# Mutating a minibinder against THEM4

The target is the acyl-coenzyme A thioesterase THEM4 from Verrucomicrobiota.

Target sequence: MDPLPNTKNCFACGLSNPGGLQLKMETDGRVVRALFIPRREHAGFSHAVHGGITTTALDEVMAWAIIATTRRPAYSAEFTVRFTRPILLGERTVVTGEVTSNRRNRLFETRGEVRNERGEICASATGKYLALDPGTALTALEDFPPEARDYFTGSSAM

Starting binder: GRRFTLFADDDDMSLEITIEREDGKIVVDVTVRTNSPANQRAIKAKVYRLFGGDPNVIVRITFLPR

Every structure and binding outcome here is a computed prediction, and none has been measured.

## 1. Arg2Tyr, Leu50Val, Phe51Tyr

The predicted affinity of this mutant comes out far behind that of the starting design, which remains the incumbent. Binder Tyr2 lies against target Tyr151 and Phe152 but loses Arg2's backbone hydrogen bond to Phe152. On the binder's helix, Val50 no longer reaches target Leu138, and Tyr51 leaves target Leu141 and Glu142 for Pro145. Any of these losses could contribute.

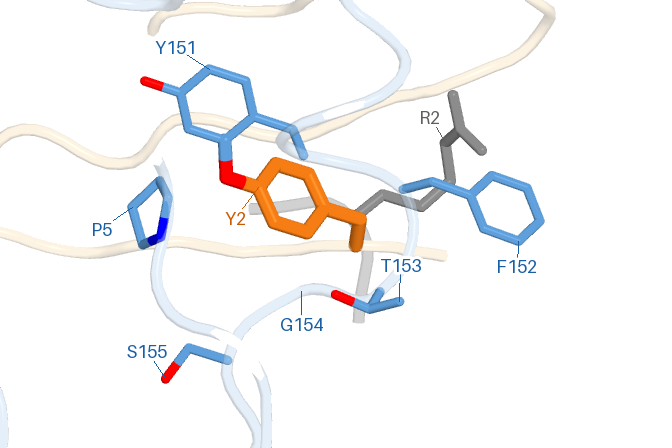
Arg2Tyr, with the old side chain in gray, the new one in orange, and target residues including Tyr151 and Phe152 in blue. Each close-up shows one of several predicted models, with close polar atoms joined by dashes; the description keeps to bonds found in a majority of the models.

## 2. Arg21Pro

The prediction is that Arg21Pro strengthens binding. Arg21, on the binder's second strand, holds a positive charge close to target Arg149. Proline removes that charge and rests against target Phe152, while binder Phe51 gains contact with target Pro145. Relief of repulsion and added nonpolar contact probably both help. This mutant becomes the incumbent.

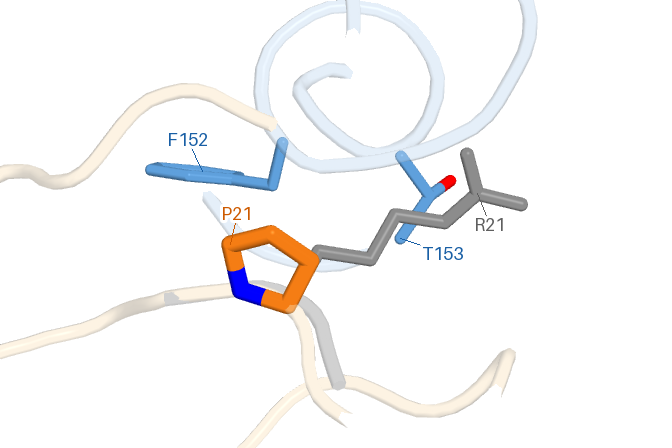
Arg21Pro near target Phe152 and Thr153, with the old binder laid onto the new pose.

## 3. Ile17Val, Ile43Met, Gly53Asp

When it comes to these mutations, modelled binding gets better, and all three are carried forward. In the binder's helix, Ile43 meets only target Leu138, whereas the longer, flexible methionine also reaches Pro134 and Gly135. Binder Val17 keeps target Leu141 but gives up Leu138, and loop position 53 has no lasting contact either way. Methionine's reach is a plausible cause, though it is not tested alone.

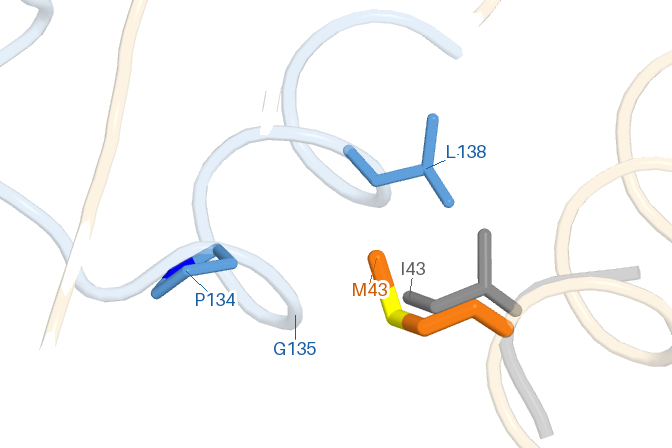
Ile43Met beside target Pro134, Gly135 and Leu138.

## 4. Glu20Leu

When you put Glu20Leu into the binder, predicted affinity holds about level, so the incumbent stays. This second-strand position only grazes target Phe152 with either side chain, leaving leucine little target surface to bury. Binder Met43 loses target Gly135 and Leu138 at no evident cost.

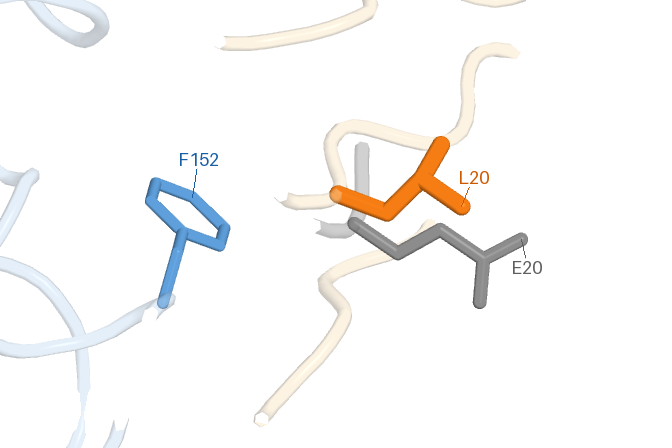
Glu20Leu near target Phe152.

## 5. Arg3Met, Phe7Tyr, Ile19Met

Set against the incumbent, this mutant comes out about even in computed affinity and is not kept. Binder Tyr7 preserves the backbone hydrogen bond to target Arg71 and the packing against Arg71 and Arg72. Binder position 3 stays peripheral. On the second strand, Met19 adds target Phe144 and Pro145 to the existing Phe152 contact, without a net gain for the trio.

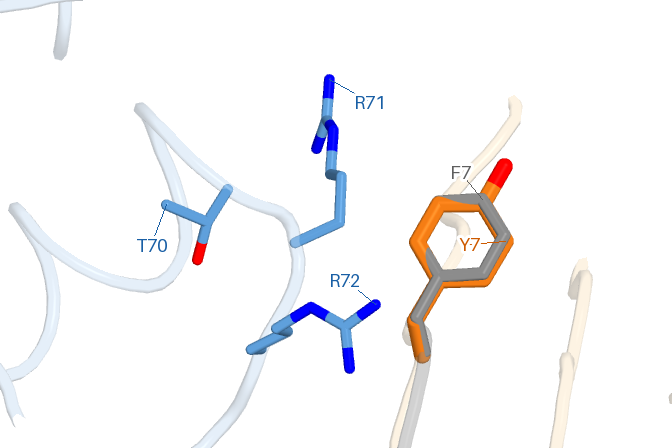
Phe7Tyr alongside target Thr70, Arg71 and Arg72.

## 6. Ala8Tyr

Ala8Tyr is expected to weaken binding greatly. Ala8, on the binder's first strand, sets its methyl group against target Pro134. With tyrosine there, the binder cannot be placed reliably, so its new contacts are unknown. A reasonable inference is that an aromatic ring does not fit this spot. Alanine stays.

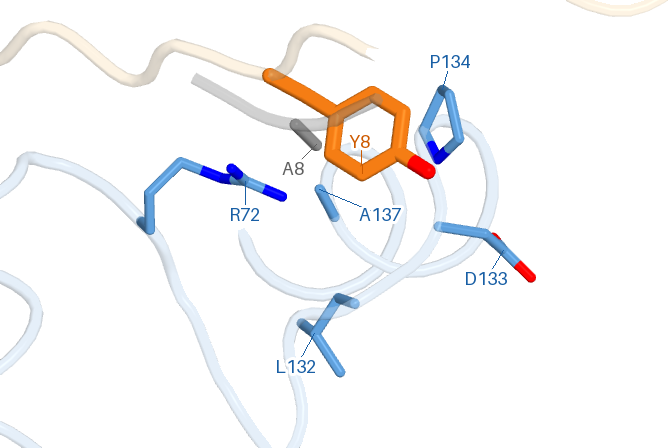
Ala8Tyr among target Arg72, Asp133, Pro134 and Ala137.

## 7. Arg3Gln

With Arg3Gln, predicted binding stays roughly where it was. Both side chains at this binder loop position merely brush target Tyr151 and Phe152, so the positive charge seems to contribute little. The incumbent is unchanged.

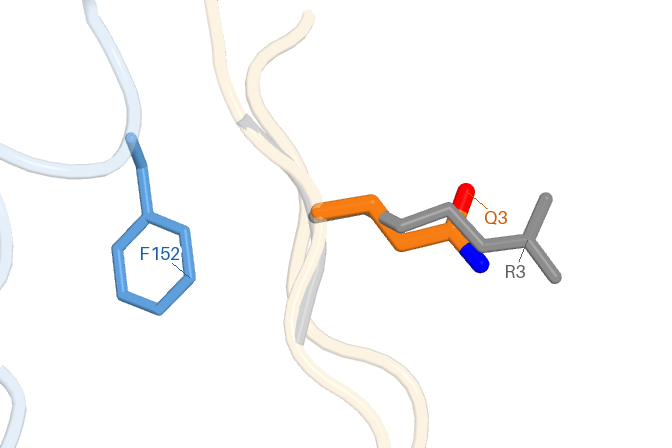
Arg3Gln near target Phe152.

## 8. Arg2Lys, Val17Asn, Glu20Asp

Put these mutations into the binder and modelled affinity falls steeply, leaving no dependable structure of the complex. In the incumbent, Arg2 engages target Pro3, Tyr151 and Phe152, Val17 meets target Leu141, and Glu20 is marginal. A polar asparagine facing leucine could be costly, since it would shed water without finding a hydrogen-bond partner, but its effect cannot be separated from the others. None is kept.

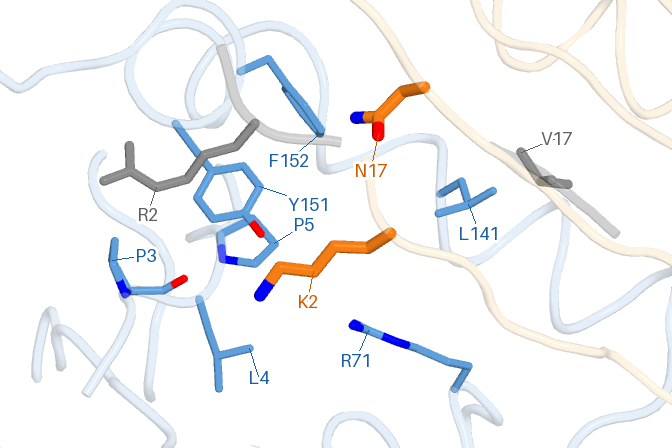
Arg2Lys and Val17Asn laid onto the incumbent's pose, with target Pro3, Leu141, Tyr151 and Phe152.

## 9. Ala8Ile, Asp9Gly, Leu50Asn

This mutant's predicted affinity lands far behind the incumbent's. Binder Ile8 touches more of the target, adding Pro73, Asp133 and Ala137, but Gly9 forfeits the salt bridges to target Arg72 and Arg106. Binder Asn50 trades packing against target Leu138 and Glu142 for a hydrogen bond to the Leu138 backbone. Lost charge pairing, lost packing and crowding at position 8 are all possible causes.

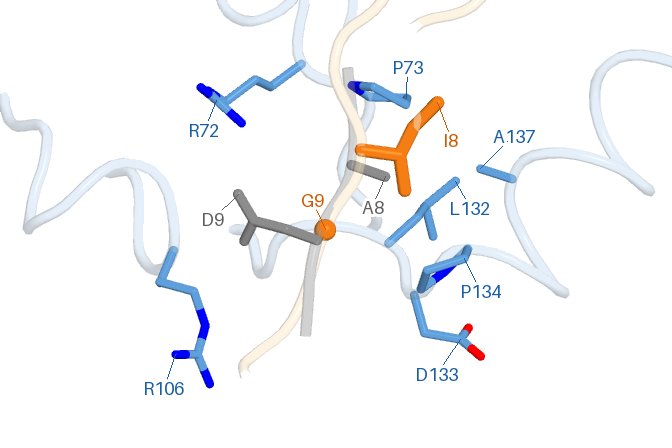
Ala8Ile and Asp9Gly with target Arg72, Pro73, Arg106 and Pro134.

## 10. Arg3Glu

The prediction for Arg3Glu is that binding is essentially unchanged, and the incumbent stands. Glutamate skims target Tyr151 and Phe152 just as arginine does, while binder Met43 slips off target Leu138. Even charge reversal is tolerated, suggesting that this side chain matters little to the interface.

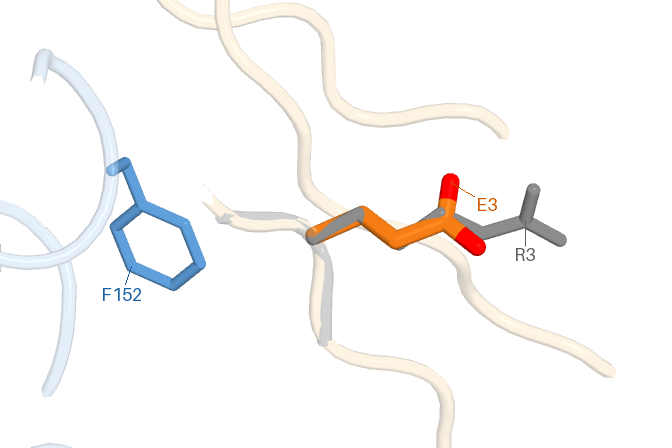
Arg3Glu near target Phe152.

## 11. Arg2Tyr, Met13Trp, Met43Leu

As for this trio, computed binding gets much worse. Binder Tyr2 again lacks the backbone hydrogen bond to target Phe152. Binder Trp13 adds target Gly135 to its Pro134 contact, but Leu43 loses both and scarcely reaches Leu138. Binder Phe4 and Leu6 also release target Phe152 and Leu141, respectively, which suggests a broadly loosened interface. The mutant is dropped.

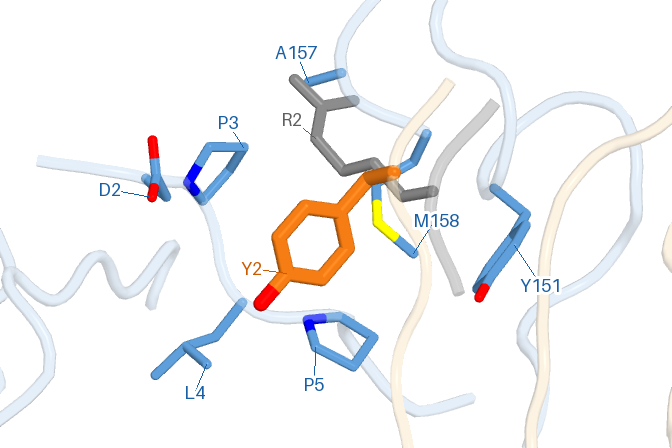
Arg2Tyr with target Pro3, Pro5 and Tyr151.

## 12. Asp9Glu, Leu15Ile, Lys46Tyr

When these go into the binder, predicted affinity falls, and the incumbent stays. Binder Glu9 pairs with target Arg72 but not Arg106, while Ile15 keeps leucine's contacts. Binder Tyr46 still hydrogen-bonds to target Thr139 but loses lysine's bond to the Gly135 backbone, and binder Met43 comes away from the target. The bulky ring may disturb how the helix sits, though the lost salt bridge could matter too.

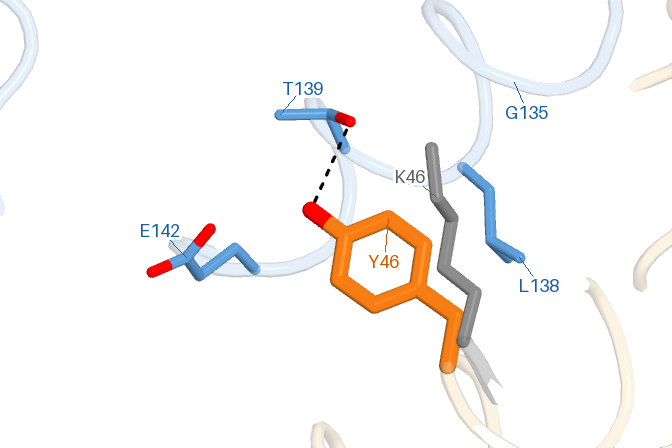
Lys46Tyr facing target Gly135, Leu138, Thr139 and Glu142.

## 13. Gly1Ser, Thr5Glu, Phe51Ile

In modelled affinity, this mutant roughly ties the incumbent and is not adopted. Binder Ser1 stays at the fringe. Binder Glu5 gains a salt bridge with target Arg71, as does binder Arg49 with target Glu142. Meanwhile, the smaller Ile51 gives up phenylalanine's packing against target Leu141 and Pro145. The gains and losses may cancel.

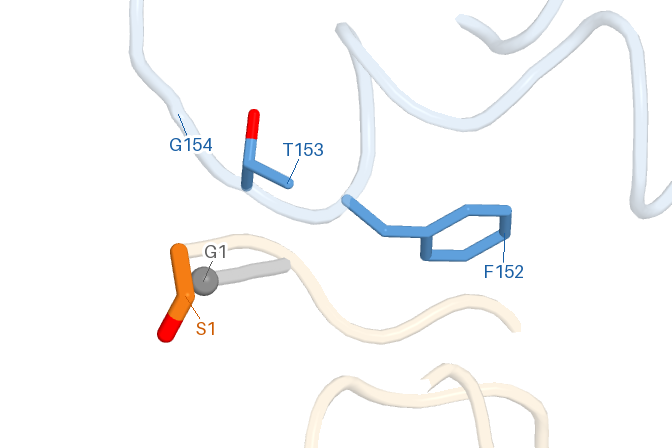
Gly1Ser near target Phe152, Thr153 and Gly154.

## 14. Phe4Leu, Asp10Ser, Pro21Ala

These mutations are expected to leave binding about the same, so none is kept. Binder Ser10 retains target Pro134, Ala21 adds target Thr153, and binder Ile26 picks up target Arg149. Binder Leu4 keeps target Phe152 but loses Pro5, Trp64, Ile67 and Phe144. The contacts do not explain why shedding so much hydrophobic packing costs so little.

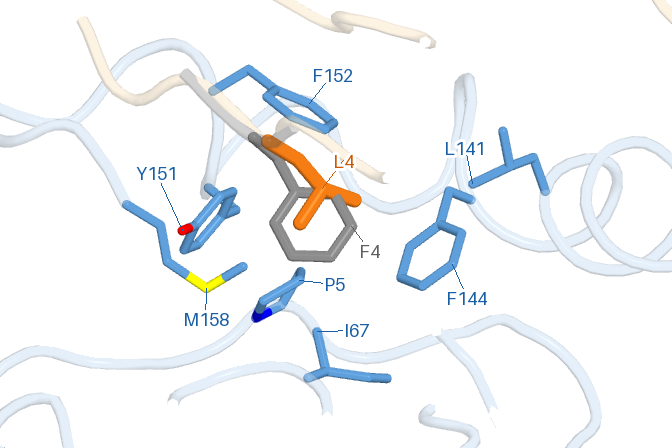
Phe4Leu among target Pro5, Ile67, Phe144 and Phe152.

## 15. Ala8Gly, Asp9Pro, Leu50Trp

With this combination, predicted binding gets far worse, and no credible docked arrangement emerges. Glycine and proline both tend to destabilize strands, and proline cannot replace Asp9's salt bridges to target Arg72 and Arg106. Tryptophan might also crowd target Leu138 and Glu142, where binder Leu50 fits. The incumbent remains.

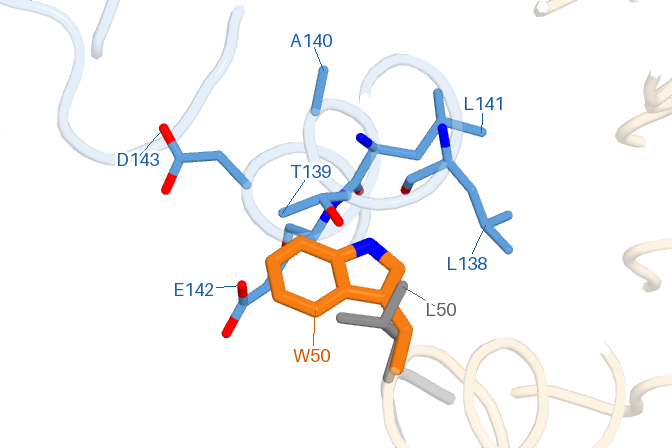
Leu50Trp laid onto the incumbent's pose, beside target Leu138, Leu141 and Glu142.

## 16. Ala8Trp, Ile26Trp, Lys46Tyr

Add these aromatic residues to the binder and computed affinity drops sharply, with no trustworthy placement on the target. They replace side chains that meet target Pro134, Phe152 and the helix around Leu138, respectively. Given Ala8Tyr, tryptophan at position 8 might suffice to explain the drop, although the other two may add to it. All are discarded.

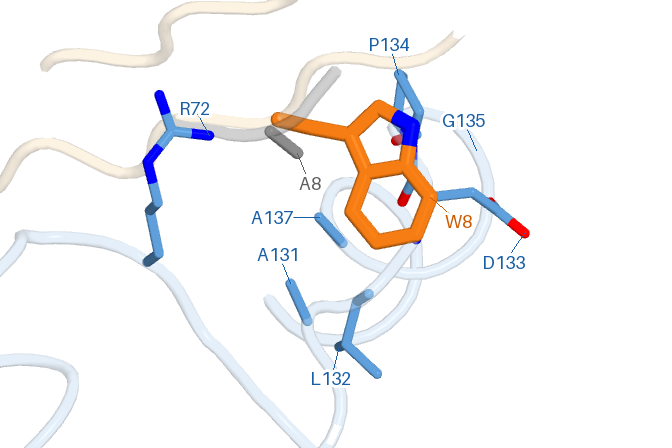
Ala8Trp laid onto the incumbent's pose, near target Arg72, Asp133 and Pro134.

## 17. Phe7Leu, Ile19Met, Leu50Ile

The predicted affinity of this mutant comes out ahead, making it the incumbent. Binder Leu7 keeps the backbone bond to target Arg71, and Ile50 still meets target Leu138 and Glu142. Where binder Ile19 touches only target Phe152, methionine also reaches Leu141 and Pro145. Binder Asn56 and Val57 gain target Arg149 and Pro145, respectively.

It is tempting to credit Met19, but it also appears in mutant 5, which only ties. Any benefit seems to depend on the accompanying mutations.

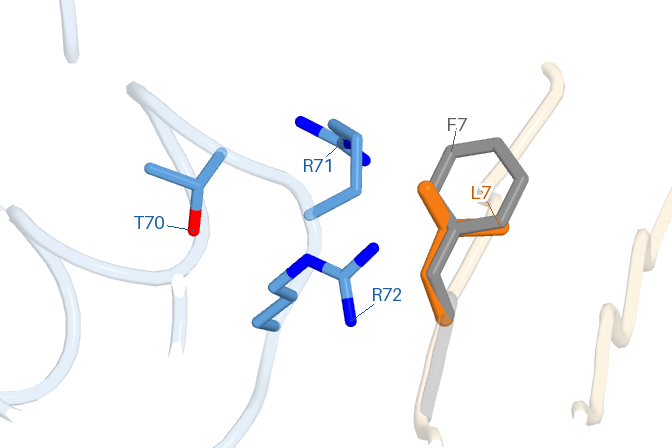
Phe7Leu alongside target Thr70, Arg71 and Arg72.

## 18. Leu7Tyr, Ala8Trp, Met19Asp

The prediction is that this set weakens binding severely, leaving the complex too uncertain to read. Tyrosine at binder position 7 is tolerated in mutant 5, so suspicion falls on the others. Trp8 brings bulk next to target Pro134, and Asp19 puts a charge where methionine meets the nonpolar target residues Leu141, Pro145 and Phe152. The incumbent stands.

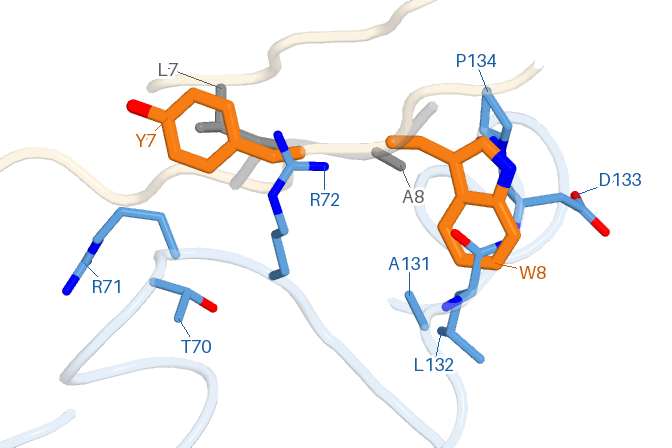
Ala8Trp and Leu7Tyr laid onto the incumbent's pose, with target Arg71, Arg72 and Pro134.

## 19. Ala8Leu, Met43Leu, Ile50Ala

When it comes to this mutant, modelled binding gets far worse, and it is not kept. Binder Leu8 adds target Pro73 and Ala137, but Leu43 and Ala50 hardly reach the target, and binder Lys46 loses its hydrogen bonds to target Gly135 and Thr139. The shorter side chains may weaken the helix's grip, or Leu8 may wedge the surfaces apart.

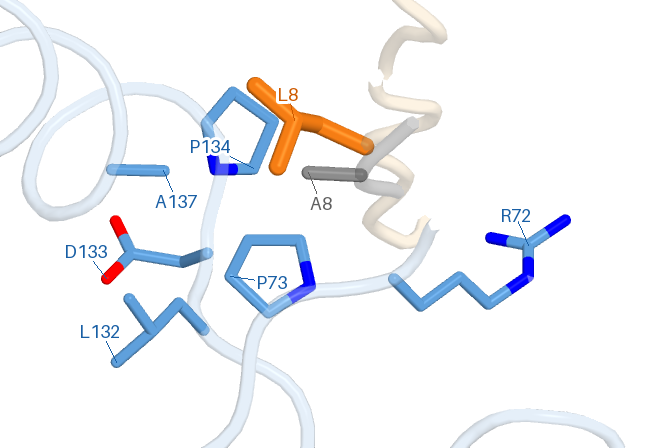
Ala8Leu among target Pro73, Pro134 and Ala137.

## What this target wants

The best design is mutant 17, predicted to bind far better than the start. It carries Phe7Leu, Ile17Val, Ile19Met, Arg21Pro, Ile43Met, Leu50Ile and Gly53Asp.

Final binder: GRRFTLLADDDDMSLEVTMEPEDGKIVVDVTVRTNSPANQRAMKAKVYRIFGDDPNVIVRITFLPR

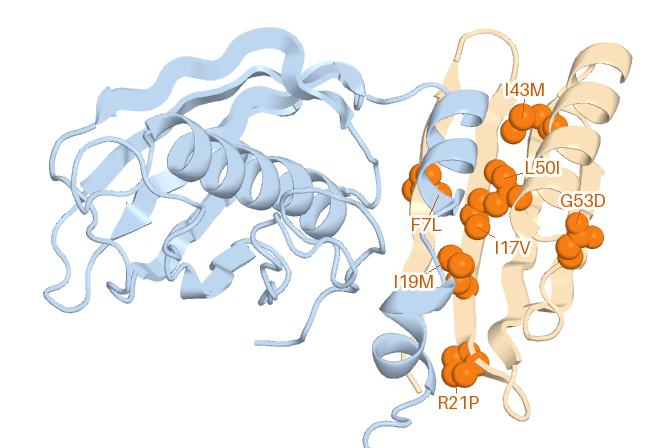
The final complex, with the target in pale blue, the binder in pale orange, and side chains that differ from the start as orange spheres.

The predictions favor a nonpolar binder face covering target Pro134, Leu138, Leu141, Pro145 and Phe152. The binder's second strand supplies Leu15, Val17, Met19 and a small, uncharged residue at 21. Its helix adds a flexible methionine at 43 and leucine or isoleucine at 50. Binder Phe4 reaches target Trp64 and Ile67, although one combination tolerates leucine there.

Around that face, the favored designs keep backbone hydrogen bonds from binder Arg2 to target Phe152 and from binder position 7 to target Arg71. Binder Asp9 pairs with target Arg72, and binder Lys46 bonds to target Gly135 and Thr139. Binder positions 3 and 7 accept varied side chains.

The clearest things to avoid, each isolated by a single mutation, are a bulky ring in place of binder Ala8 and an arginine at 21 near target Arg149. Every mutant that replaces Ala8 fares far worse, even when it adds contacts. Less certainly, because the mutations come in groups, the predictions disfavor polar residues at binder positions 17, 19 and 50, leucine at 43, and replacing Arg2, Asp9 or Lys46.